Student: The target is the carrier domain of nonribosomal peptide synthetase tpzA from Aspergillus terreus: SEVEHLIHAIVCEILAIRSDQVSMRDDFFHLGGNSMSAIKLAAAAKRRSLKLVVADIFKHSVLADMATVALKTS

The starting nanobody is: EVQLVESGGGLVQPGGSLRLSCTTSTSLSDFAEVGWYRQAPGKQRELVASIFLDGRTIYADSMKGRFTISRDNARNTVFLEMNNLTTEDTAVYYCNADKVVGEYGVESYWGQGTQVTVSS

The predicted pose of the binder on its target:
């Protein structure tokens, strides 16, 4: 989906990982994310009109699950 | 007020083991991530290991296989078990706890550090 593509792109950018090395089935923290990168992820998502708060990232850290809780904003 | 108290540091011979403890003054479940960092003289502070509220763990690459992080919610304590220590592990070890605040923020809390010295 569009949301999945956005989250995938943001995660690759923030963690500095090539897109072919990140699956939507991967866990953000297993990929090397932490509290600071979670802040960056939430901020980057907000800049792309996705509501994805820091608590959501900790609760739904598998990227596909994260995509289901992120909301496009208008 | 949140306070983190580290203990368990000391002097150990190469090949030895230590267990560090970090006790939080508020419930350990208040923190999304609790971790250990270390800083050797003249070096930048670096991550050693982190543990998340749900029990997932992260280790710096150089620590894998020798160090184990764990949590005990009943005692509000996070442990770092360090095995097969070398002189390169000599550093001040700091506990860090991160609490989610609001929708987009994290408050970070740090202990005062505990010295680990590996020397014969």
């Amino acid at each position: 989906s569009e949301v999945e593509h956005l989250i995938h792109a943001i995660v690759c950018e923030i963690l500095a990982i090539r897109s072919d090395q990140v699956s939507m089935r991967d866990d953000f923290f297993h990929l090397g994310g932490n509290s600071m990168s979670a802040i960056k992820l939430a901020a980057a998502a907000k800049r792309r009109s996705l509501k994805l708060v820091v608590a959501d990232i900790f609760k739904h850290s598998v990227l596909a699950d994260m995509a289901t809780v992120a909301l496009k904003t208008s | 007020e949140v306070q983190l108290v580290e203990s368990g540091g000391g002097l150990v011979q190469p090949g030895g083991s230590l267990r560090l403890s970090c006790t939080t003054s508020t419930s350990l479940s208040d923190f999304a991530e609790v971790g250990w960092y270390r800083q050797a003289p003249g070096k930048q502070r670096e991550l050693v290991a982190s543990i998340f509220l749900d029990g997932r763990t992260i280790y710096a690459d150089s620590m894998k296989g020798r160090f184990t992080i764990s949590r005990d919610n009943a005692r509000n304590t996070v442990f770092l078990e360090m095995n097969n220590l070398t002189t390169e592990d000599t550093a001040v070890y700091y506990c860090n706890a991160d609490k989610v605040v609001g929708e987009y923020g994290v408050e970070s809390y740090w202990g005062q550090g505990t010295q680990v010295t590996v020397s014969s």

Tutor: All structures and binding outcomes here are computed predictions rather than measurements.

Student: Numbering sequentially along each chain, the nanobody's Tyr104 in CDR3 rests against target Ala42, Lys46 and Val53. What does Tyr104Lys do?

Tutor: Predicted binding is far weaker, and the variant cannot be placed reliably on the target. Lysine probably lacks the ring's packing surface, and its charge may disagree with target Lys46.

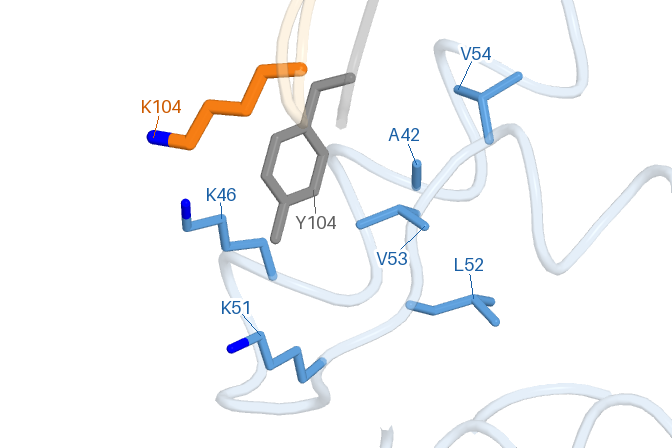
Tyr104Lys near target Ala42, Lys46 and Val53, with the old side chain gray, the new one orange and target residues blue. In every panel, a dashed line is a polar contact in that particular model; the text goes by what most predictions agree on, which may be fewer bonds.

Student: And Tyr104Leu, against the same residues?

Tutor: It also ranks far below the start, with no dependable binding geometry. Leucine is uncharged and hydrophobic, so tyrosine's size, aromatic ring or hydroxyl seems to matter.

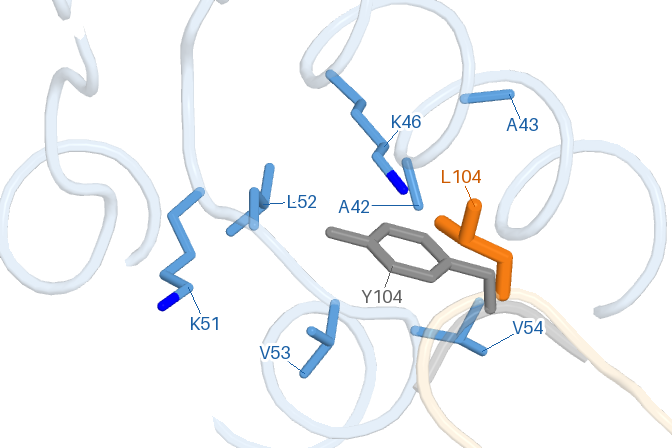
Tyr104Leu near target Ala42, Lys46 and Val53.

Student: In CDR3, Asp98 hydrogen-bonds to target Ser35, while Val100 contacts target Val54, Ala55 and Phe58. How does Asp98Asn with Val100Ile fare?

Tutor: This variant is a better predicted binder and becomes the working design. Asn98 keeps the hydrogen bond and lies against target Ser35 and Phe58, and Ile100 keeps valine's partners, although binder Arg56 loses its salt bridge to target Asp27. Fuller packing may explain the gain, but neither replacement can be credited alone.

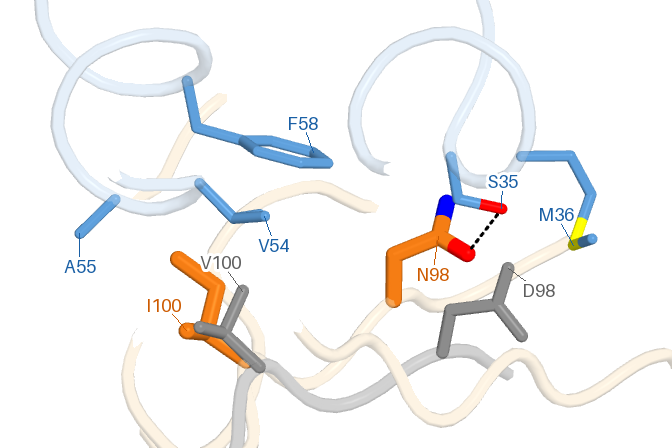
Asp98Asn and Val100Ile with target Ser35, Val54, Ala55 and Phe58.

Student: Glu103 in CDR3 forms a salt bridge with target Lys51, touches Val53 and shares a backbone hydrogen bond with Val54. What about Glu103Tyr together with Tyr104Ala?

Tutor: The pair scores far below the working design, and its placement is uncertain. A tyrosine one position earlier apparently cannot make up for removing both original side chains.

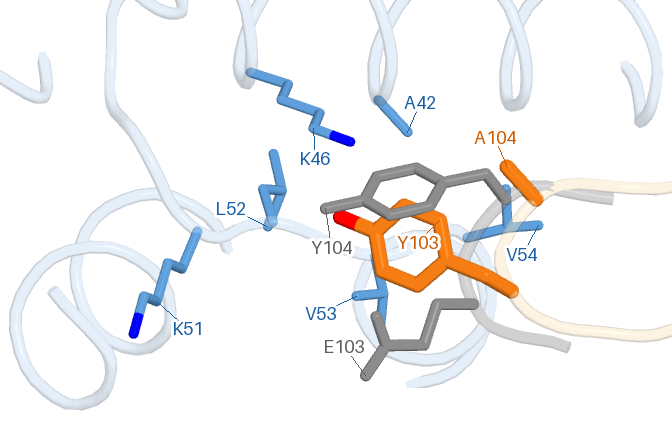
Glu103Tyr and Tyr104Ala near target Lys46, Lys51 and Val53.

Student: Ile58 in CDR2 currently touches target Asp27 and His30. What happens with Ile58Leu?

Tutor: Predicted binding is essentially unchanged, so isoleucine stays. Leucine contacts target Phe29 and His30, suggesting that a similar hydrophobic shape serves equally well.

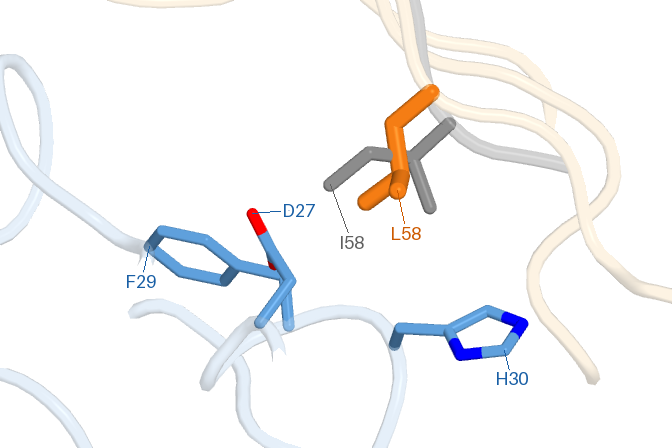
Ile58Leu beside target Asp27, Phe29 and His30.

Student: Gly102 in CDR3 has no lasting contact with the target. What does Gly102Ser do?

Tutor: It ranks higher and joins the working design. Serine finds no consistent partner either, and binder Tyr104 loses its contact with target Val53, so the contacts do not explain the gain. Serine might restrict the loop's flexibility.

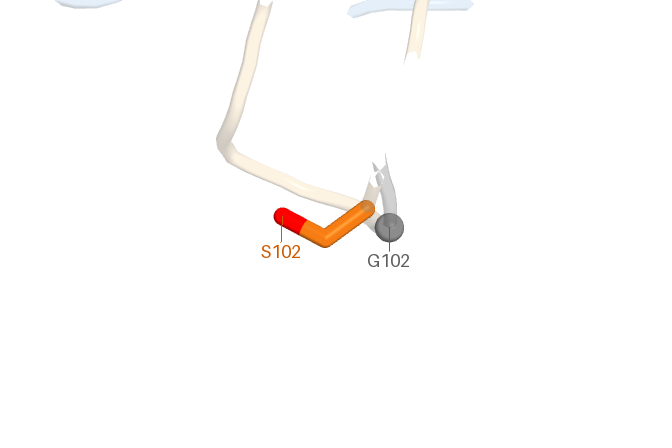
Gly102Ser, with no target residue near enough to show.

Student: Glu33 in CDR1 lies against target Phe58. What if Glu33Arg reverses its charge?

Tutor: That replacement is expected to enhance affinity and is carried forward. Arginine still meets target Phe58. Binder Arg56 gains a hydrogen bond to the backbone of target Lys59, while binder Asn98 loses its hold on Ser35. Arginine's long, positive side chain may suit an aromatic neighbor better than a carboxylate does.

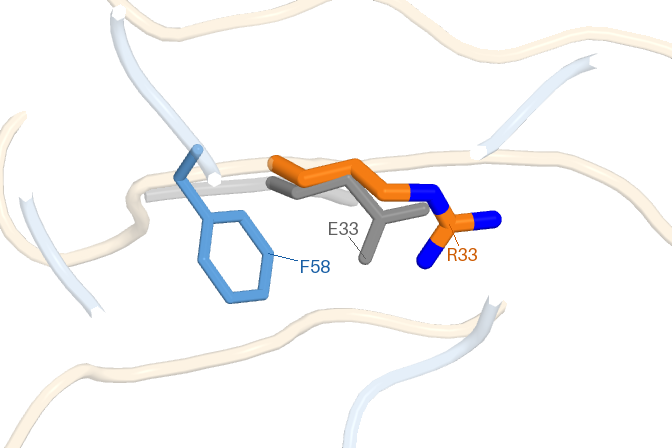
Glu33Arg beside target Phe58.

Student: In CDR2, Arg56 hydrogen-bonds to target Ser61 and the backbones of Phe58 and Lys59. Binder Ile58 now touches target Asp27, Phe29 and His30. How about Arg56Tyr with Ile58Arg?

Tutor: Predicted binding is much weaker. Tyr56 only grazes the target. Arg58 hydrogen-bonds to target Arg25's backbone and, through its own backbone, to His30, but leaves Phe29. Binder Asp61, in the framework, loses its hydrogen bond to His30. The losses probably outweigh new packing by binder Arg33 and Leu47, though the two replacements' effects cannot be separated.

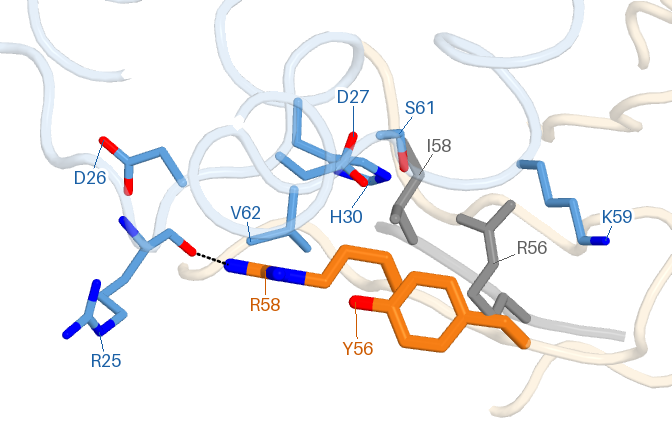
Arg56Tyr and Ile58Arg near target Arg25, Asp27, His30, Lys59 and Ser61.

Student: What does Ile58Ser alone do at that patch of target Asp27, Phe29 and His30?

Tutor: It ranks lower. Serine merely brushes Asp27, and the bond from binder Asp61 to His30 disappears. Other binder residues gain contacts, but apparently too little to replace isoleucine's nonpolar surface.

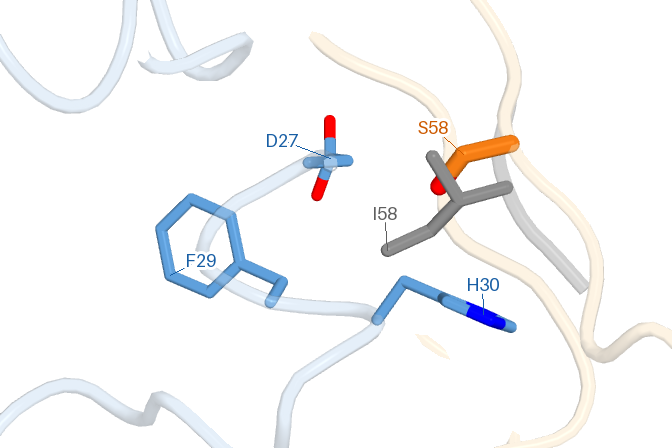
Ile58Ser beside target Asp27, Phe29 and His30.

Student: Back at binder Glu103, the partner of target Lys51, what about Glu103Val?

Tutor: This variant is a far poorer predicted binder. Valine preserves the contact with target Val53 and the backbone bond to Val54, which points to the missing salt bridge as the likely cause.

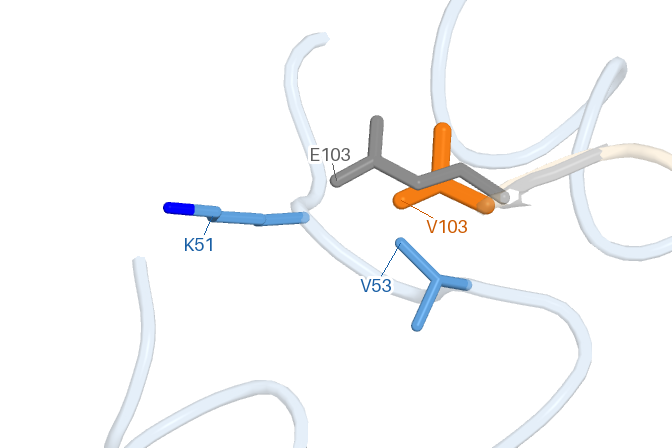
Glu103Val with target Lys51 and Val53.

Student: Phe52 in CDR2 sits against target Phe29 and Phe58, while Ser108 in CDR3 skims target Ser35. How does Phe52Leu with Ser108Asn score?

Tutor: Far below the working design, with no trustworthy bound arrangement. Losing the packing among aromatic rings is a plausible cause, although this variant does not isolate it.

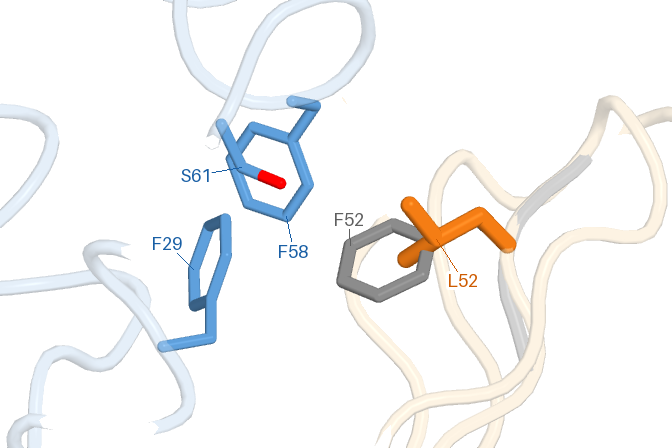
Phe52Leu overlaid on the earlier design's pose, near target Phe29, Phe58 and Ser61.

Student: And Ser108Thr alone, beside target Ser35?

Tutor: It ranks about level, so serine remains. Threonine hydrogen-bonds to Ser35, while binder Val106 loses contact with target Phe58; the two effects may cancel.

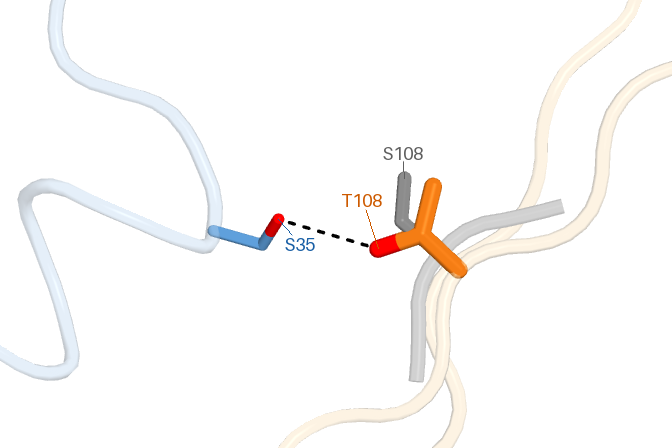
Ser108Thr beside target Ser35.

Student: Binder Arg33 rests on target Phe58. What follows from Arg33Gly?

Tutor: It is expected to reduce affinity sharply. Glycine hardly reaches the ring, and binder Ile58 and Val106 lose contact with target His30 and Phe58, respectively. A long side chain here may also support the surrounding packing.

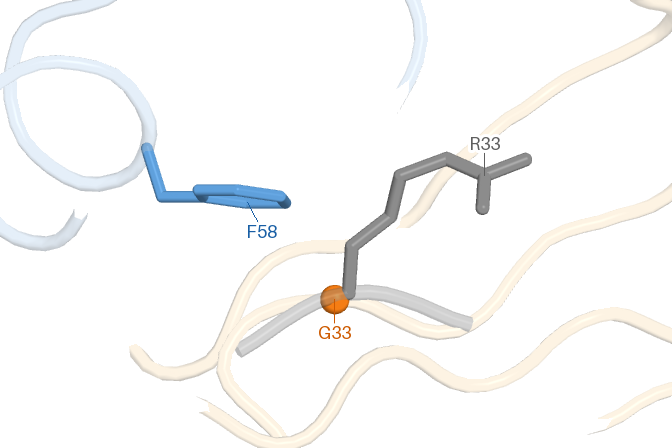
Arg33Gly beside target Phe58.

Student: Gly105 in CDR3 makes only glancing contact with target Val54. What about Gly105Asn?

Tutor: The variant scores about the same and is not adopted. Asparagine just brushes target Ile39 and Val54, probably too lightly to matter.

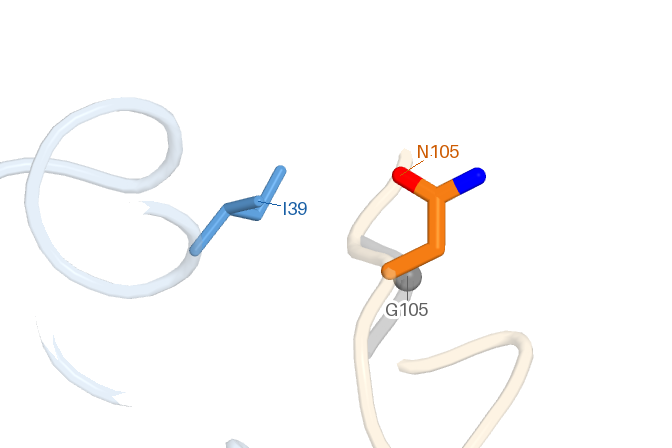
Gly105Asn near target Ile39.

Student: Binder Tyr104 now contacts target Ala42 and Lys46. What does Tyr104Ala do by itself?

Tutor: Predicted binding is far weaker, and no reliable placement emerges. Alanine, leucine and lysine all behave this way, suggesting that tyrosine anchors CDR3 against this target helix.

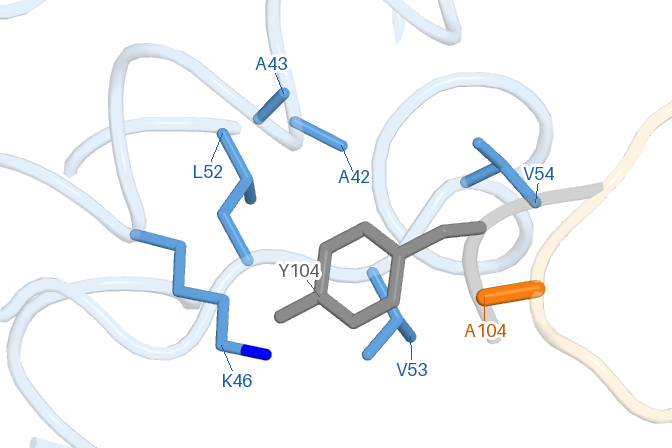
Tyr104Ala overlaid on the earlier design's pose, near target Ala42, Ala43 and Lys46.

Student: Returning to binder Ile58 and its target neighbors Asp27, Phe29 and His30, how does Ile58Gln fare?

Tutor: It ranks much lower. Glutamine touches and hydrogen-bonds to Asp27 but gives up Phe29 and His30. Since leucine is tolerated and serine is not, hydrophobic packing appears more valuable here than a polar bond.

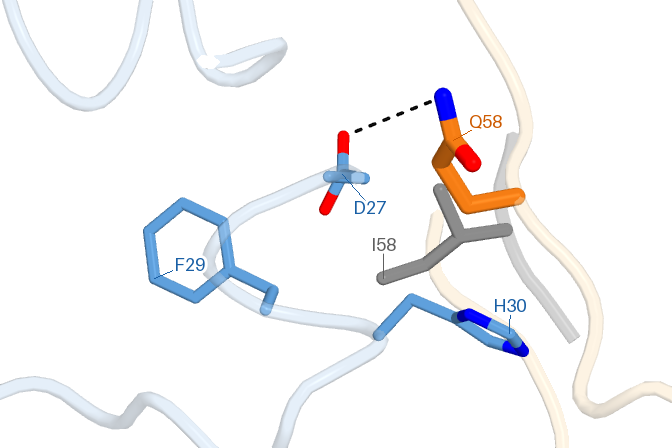
Ile58Gln beside target Asp27, Phe29 and His30.

Student: Asp54 in CDR2 scarcely reaches target Lys59, much like binder Ser108 with target Ser35. What about Asp54Glu plus Ser108Glu?

Tutor: Predicted binding hardly moves, so the working design stands. Glu54 remains marginal, and Glu108 hydrogen-bonds to Ser35. Such a peripheral bond may gain little over bonding to water.

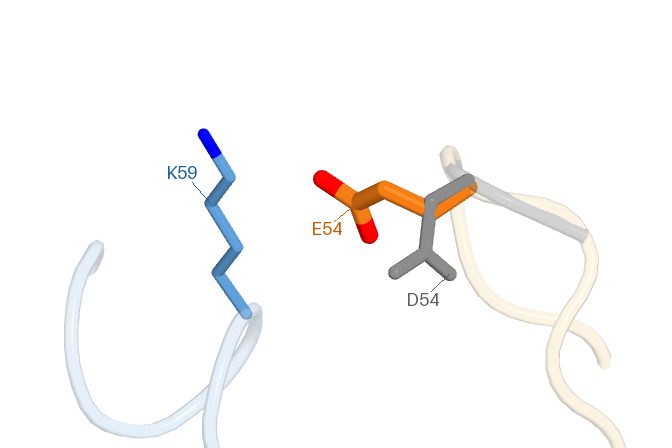
Asp54Glu near target Lys59.

Student: Which design is best overall?

Tutor: The one carrying Glu33Arg, Asp98Asn, Val100Ile and Gly102Ser. It ranks far above the start, and its interface is predicted with confidence. Its sequence is: EVQLVESGGGLVQPGGSLRLSCTTSTSLSDFARVGWYRQAPGKQRELVASIFLDGRTIYADSMKGRFTISRDNARNTVFLEMNNLTTEDTAVYYCNANKIVSEYGVESYWGQGTQVTVSS

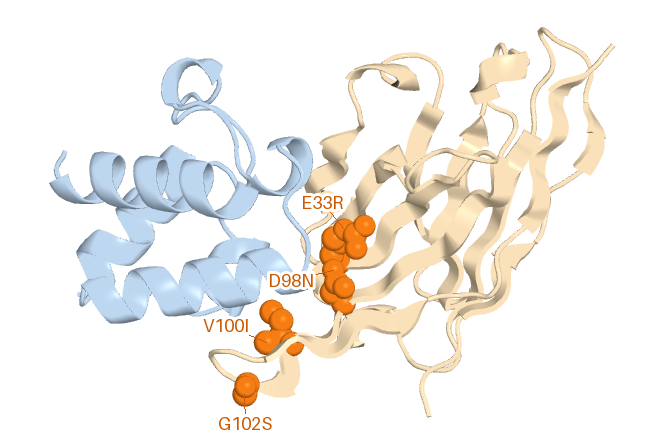
The final complex, with the target pale blue, the binder pale orange and side chains that differ from the start as orange spheres.

Student: What does this target want from a binder?

Tutor: The predictions favor surrounding target Phe58, here with binder Ala32, Arg33, Phe52, Asn98, Ile100 and Val106. Arginine is preferred at 33 over glutamate or glycine. Asn98 and Ile100 are supported only as a pair, and the case for aromatic Phe52 and hydrogen-bonding Arg56 also rests on double replacements.

Around that center, they favor tyrosine at 104 against target Ala42 and Lys46, glutamate at 103 opposite target Lys51, and isoleucine or leucine at 58 beside target Phe29 and His30. Serine is preferred to glycine at 102, despite having no stable partner.

They disfavor removing the ring at 104, the negative charge at 103 or the side chain at 33, and making binder position 58 polar. Positions 54, 105 and 108 tolerate some replacements, but extra contacts at 105 and 108 bring no predicted gain.